Reading the Interface Between a Minibinder and a Bacteroidales Porin

The surface this binder covers has two parts: a largely hydrophobic face of beta strands, and helices near the target's N-terminus. The target is a porin family protein from Bacteroidales, possibly just one domain of it, and the binder has 63 residues and two helices. Every structure and outcome here is computed, and no binding has been measured.

Target: MKKIIILSLFSLVSSLAMSQEAQAKNGTSAAEIIANILSNTGGGYSYDTDGNGQSQGFWVSTGYTFHVDEKLAVSPRLVYNWDNFSCDGGYSAEYKSLRVPVRADYSLVNNGTFGVGAYGGMDAEKIMRVSNNSYDSNVRPVQCSVFAGASMRIANRISANVGYRVGLLSFYKDGTGRNKGFEFSFNF

Starting binder: DKMGDLILGLIGNQIKTKLALFEVIEKREKGEDEEEVDKEEKEVFDTSAKINAYYIKEILKLN

The first binder helix lies mainly across the strands, and the second against the target's helices. Each step edits the baseline, the best design so far.

What does Gln14Asn do in the first helix? Prediction: it gives a far better predicted binder and becomes the baseline. Glutamine only rests against target Thr62, while asparagine, one methylene shorter, hydrogen bonds to it and also contacts target Thr41. The binder repositions, bringing its Ile56 against target Leu12 and its Leu60 against target Leu9. The shorter amide probably fits this polar spot better.

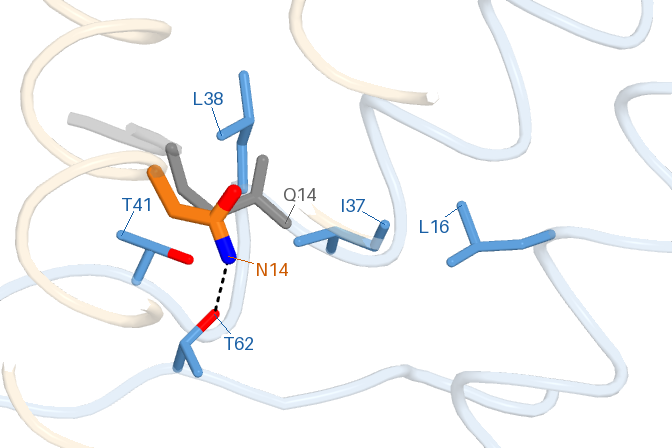
Gln14Asn near target Leu38, Thr41 and Thr62, with the old side chain gray, the new one orange and target residues blue. In every panel, a dashed line is a polar contact in that particular model; the discussion ignores those that don't recur across predictions.

How does Met3Lys/Leu8Val fare in the same helix? Prediction: it ranks far worse, and the binder can no longer be placed reliably. In the baseline, Met3 grazes target Leu98 and Leu8 lies against target Tyr80. Adding charge or shortening a side chain could each spoil this hydrophobic patch.

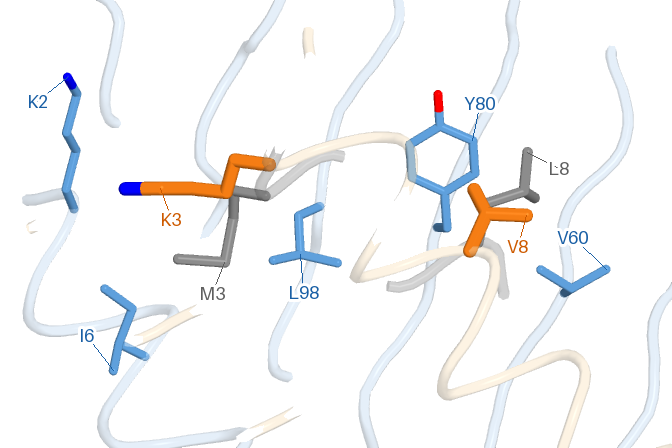
Met3Lys/Leu8Val with target Tyr80 and Leu98.

What about Gly4Asp/Ile56Leu, one edit in each helix? Prediction: the pair greatly underperforms in silico. Gly4 only skims the target, whereas aspartate hydrogen bonds to target Tyr80 and forms a salt bridge with target Arg129. Meanwhile, Ile56 meets target Leu9, Leu12 and Val13, but leucine keeps only Val13. The new polar bonds may not repay the lost packing, or the cost of stripping water from a charge.

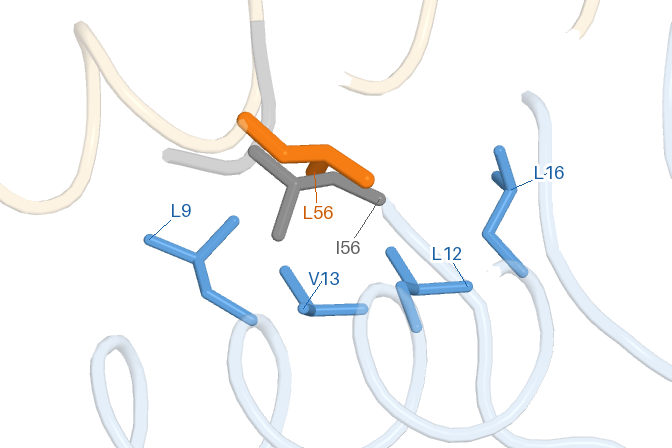
Ile56Leu beside target Leu9, Leu12 and Val13.

What follows from Lys18Ala/Phe22Asp, a helical turn apart? Prediction: the change is severely damaging and leaves the binding mode uncertain. Lys18 lies along target Leu38, Thr41 and Phe188 and hydrogen bonds to their backbones, which alanine's methyl group cannot do. Phe22 sits against target Arg157 and Phe188, and aspartate has no ring to offer them. Either loss could be responsible.

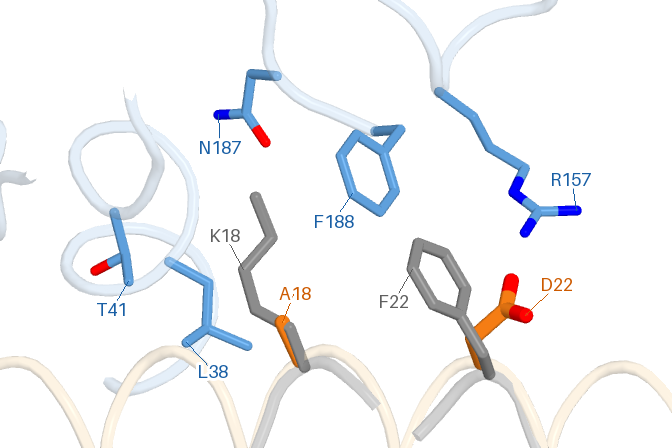
Lys18Ala/Phe22Asp, overlaid on the earlier pose, with target Leu38, Thr41, Arg157 and Phe188.

Where does Ile11Val/Phe45Leu lead? Prediction: to a far poorer predicted binder with no dependable placement. In the baseline, Ile11 covers target Val60, Ser61, Thr62 and Val79 on the strands, and Phe45 covers target Ala31 and Ile34 on a helix. Both replacements are smaller, and this step cannot separate their effects.

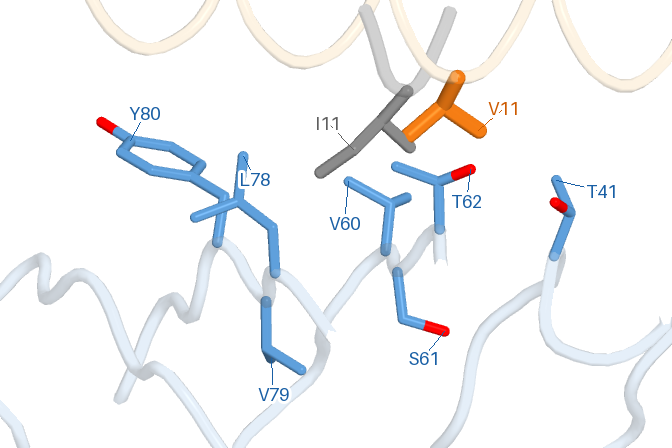
Ile11Val among target Val60, Ser61, Thr62 and Val79.

And Ile11Val/Asn63Asp, with the second edit at the binder's C-terminus? Prediction: it is tolerated, ranking about level with the baseline, which stays in place. Valine loses target Val79 but holds the other three strand residues. Position 63 remains peripheral, brushing target Lys2 before and after. This suggests that Phe45Leu was the larger problem in the previous step.

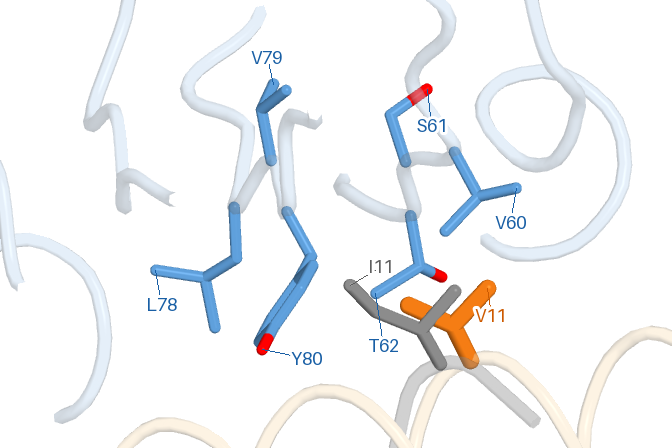
Ile11Val against target Val60, Ser61 and Thr62.

How does Ile11Val/Asn52Gln compare? Prediction: it ranks far worse, with no trustworthy bound arrangement. Asn52, in the second helix, rests against target Leu16, where a longer amide might be crowded. Since Val11 has been tolerated once, suspicion falls on glutamine or on the combination.

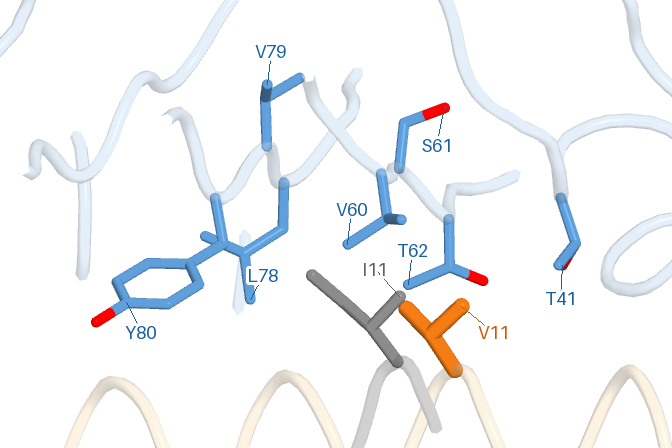
Ile11Val with target Val60, Thr62 and Val79.

What does Phe22Met do alone? Prediction: it plainly underperforms in silico. Methionine keeps target Phe188 but loses target Arg157. The binder moves, and although it gains other contacts, both Asn14 and Lys18 let go of target Thr41. A flexible chain seems to brace this site less well than a flat ring.

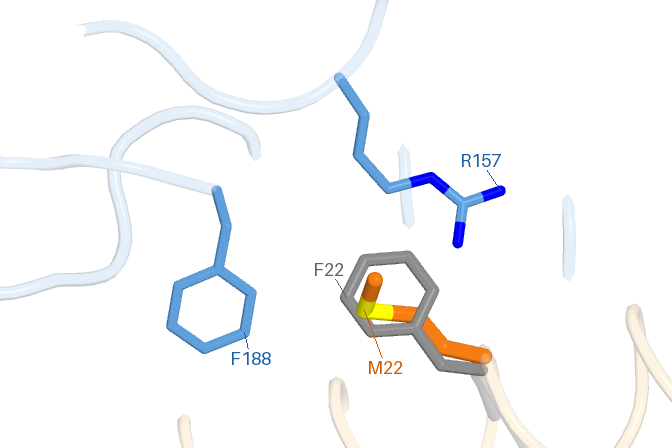
Phe22Met near target Arg157 and Phe188, with the old binder overlaid on the new pose.

What happens with Ser48Ala/Leu60Glu in the second helix? Prediction: the pair is advantageous, and both edits join the baseline. Serine scarcely reaches target Ile34, while alanine settles against it. Position 60 gives up target Leu9, and glutamate only grazes target Val13. Alanine suits both a helix and a hydrophobic neighbor, which may explain the gain, though neither edit is tested alone.

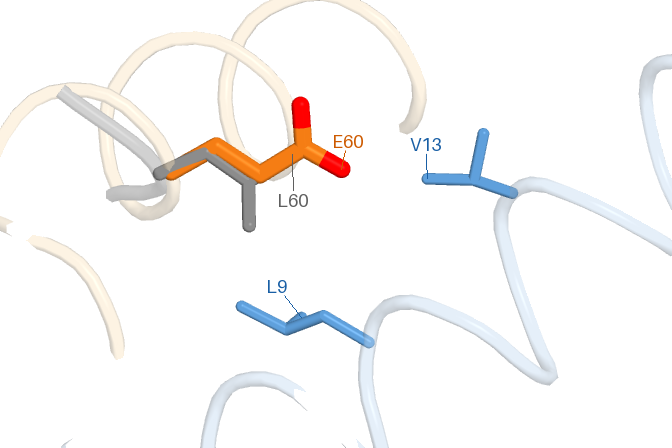
Leu60Glu with target Leu9 and Val13.

What comes of Asp1Leu/Asp46Ile? Prediction: it ranks far worse, and where the binder sits becomes unclear. Asp1, at the binder's N-terminus, contacts target Met128, and Asp46, in the second helix, just brushes target Ala30. Both edits trade a charge for a hydrophobic group, but such sparse contacts do not explain the drop.

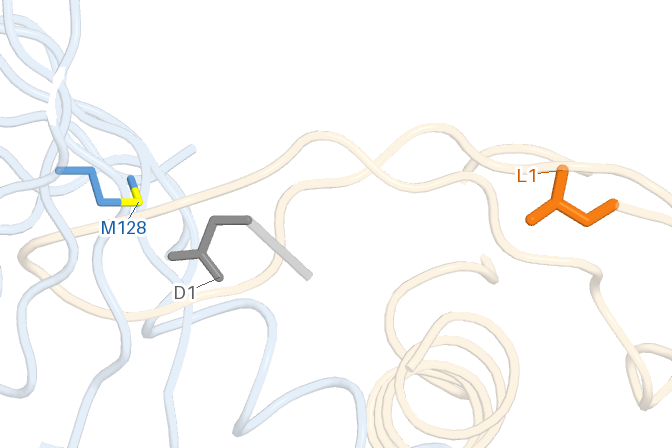
Asp1Leu, overlaid on the earlier pose, beside target Met128.

How does Leu62Arg fare at the end of the second helix? Prediction: it makes a much poorer predicted binder. Leucine hardly reaches target Lys2, and arginine finds no lasting partner. Yet the binder shifts, and its Met3, Thr17 and Ala48 lose target Ile5, Leu38 and Ile34, respectively. The effect appears indirect, perhaps through the binder's own packing.

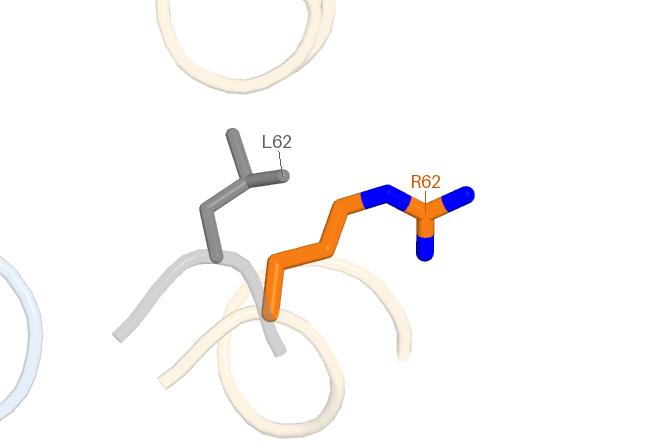
Leu62Arg, with no target residue near enough to be drawn.

What about Phe22Leu? Prediction: it is strongly damaging. In the present baseline the ring's partner is target Phe188, which leucine exchanges for target Arg157. The binder slides, and its Asn14 again loses target Thr41. Together with the methionine result, this suggests that hydrophobicity is not enough here and the ring's shape matters.

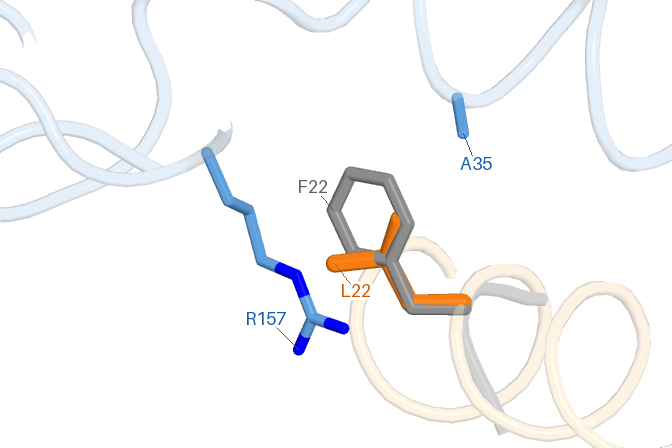
Phe22Leu near target Ala35 and Arg157, with the old binder overlaid on the new pose.

What does Phe45Met do in the second helix? Prediction: it ranks worse. The ring spans target Ala31 and Ile34, about a helical turn apart, but methionine holds only Ile34. Contacts with target Ile5 and Ile6 also disappear elsewhere. A broad side chain probably covers this helical face better.

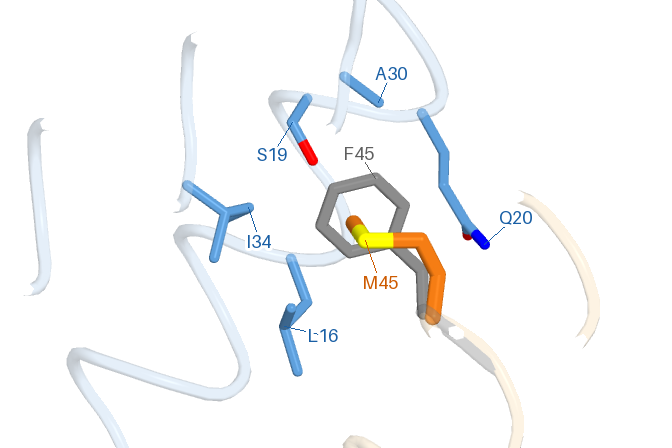
Phe45Met near target Ala30 and Ile34, with the old binder overlaid on the new pose.

Where does Ile7Val/Leu21Met leave the first helix? Prediction: the design underperforms in silico. Position 7 still meets target Leu98, and position 21 still only skims target Leu38. The losses lie elsewhere, as binder Met3, Leu8 and Ile15 part from target Ile5, Trp82 and Val60, respectively. Either edit may subtly alter how the helix is seated.

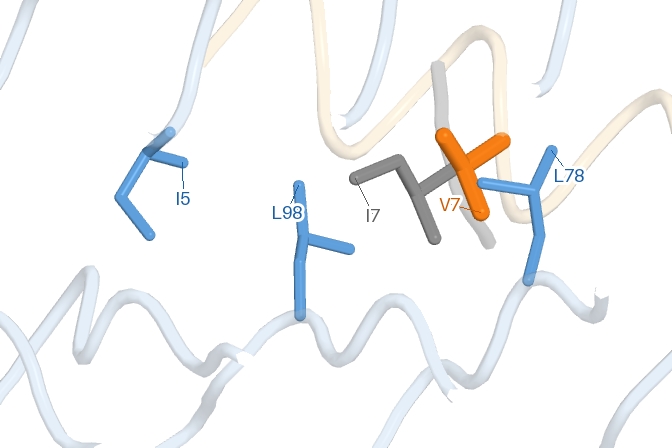
Ile7Val with target Ile5, Leu78 and Leu98.

What follows from Ile25Glu/Phe45Tyr? Prediction: it outperforms the baseline in silico, and both edits are kept. Tyrosine preserves the ring's contacts with target Ala31 and Ile34. Ile25, in the first helix, only brushes target Arg157, and glutamate makes no persistent contact, so there is no salt bridge to credit. More polar groups may suit these positions, but the contacts do not explain the gain.

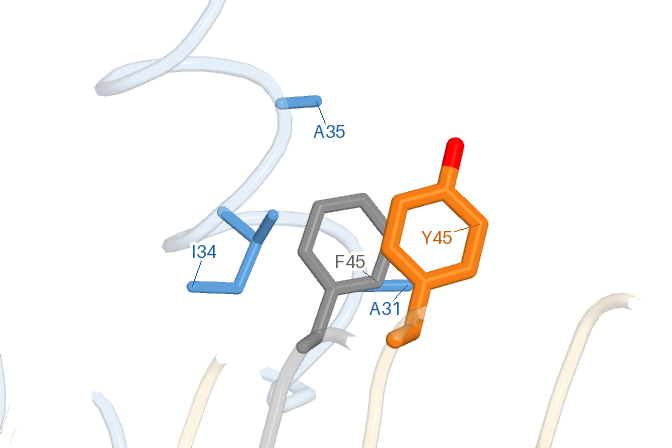
Phe45Tyr against target Ala31, Ile34 and Ala35.

And Asn14Thr? Prediction: it ranks far worse. Asparagine touches target Leu38 and Thr41 while hydrogen bonding to target Thr62. Threonine bonds to Thr41 instead and loses the other two, and binder Leu10 also leaves Thr62. With glutamine poorer too, the site appears to need an amide of just the right reach.

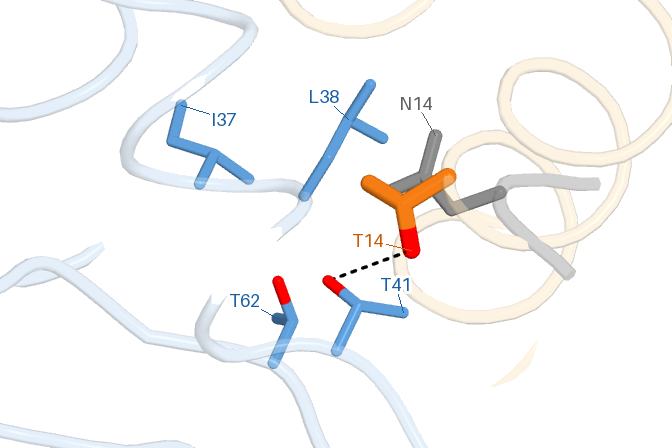
Asn14Thr among target Leu38, Thr41 and Thr62.

The best design overall carries Gln14Asn/Ile25Glu/Phe45Tyr/Ser48Ala/Leu60Glu. It is a far better predicted binder than the start, and its interface is modelled with confidence.

Final binder: DKMGDLILGLIGNNIKTKLALFEVEEKREKGEDEEEVDKEEKEVYDTAAKINAYYIKEIEKLN

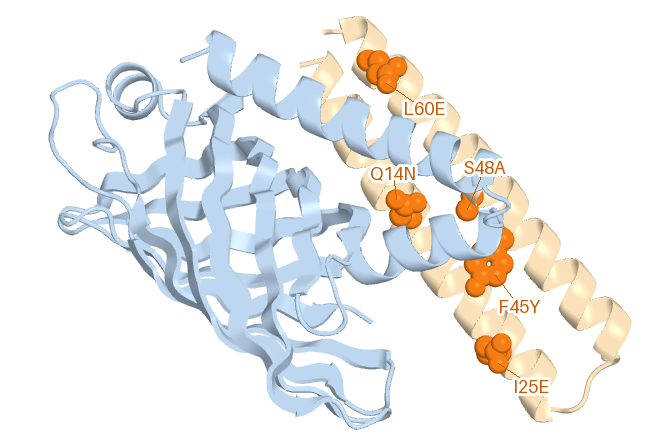
The final complex, with the target pale blue, the binder pale orange and side chains that differ from the start as orange spheres.

So what does this target want? Along the first helix, the predictions favor hydrophobic side chains at binder positions 7, 8, 11 and 15, covering target Leu98, Tyr80, Trp82 and Val60. The clearest single-edit preferences are Asn14, hydrogen bonding to target Thr62, and the ring of Phe22 against target Phe188. Between them, Lys18 bonds to the target backbone, though it is never edited alone. In the second helix they favor an aromatic ring at 45 over target Ala31 and Ile34 and, on evidence from paired edits, Ala48, Asn52 and Ile56, with glutamate accepted at 25 and 60. They weigh against giving up either ring, changing the reach of Asn14, or putting arginine at 62, where even a nearly contact-free residue appears to matter.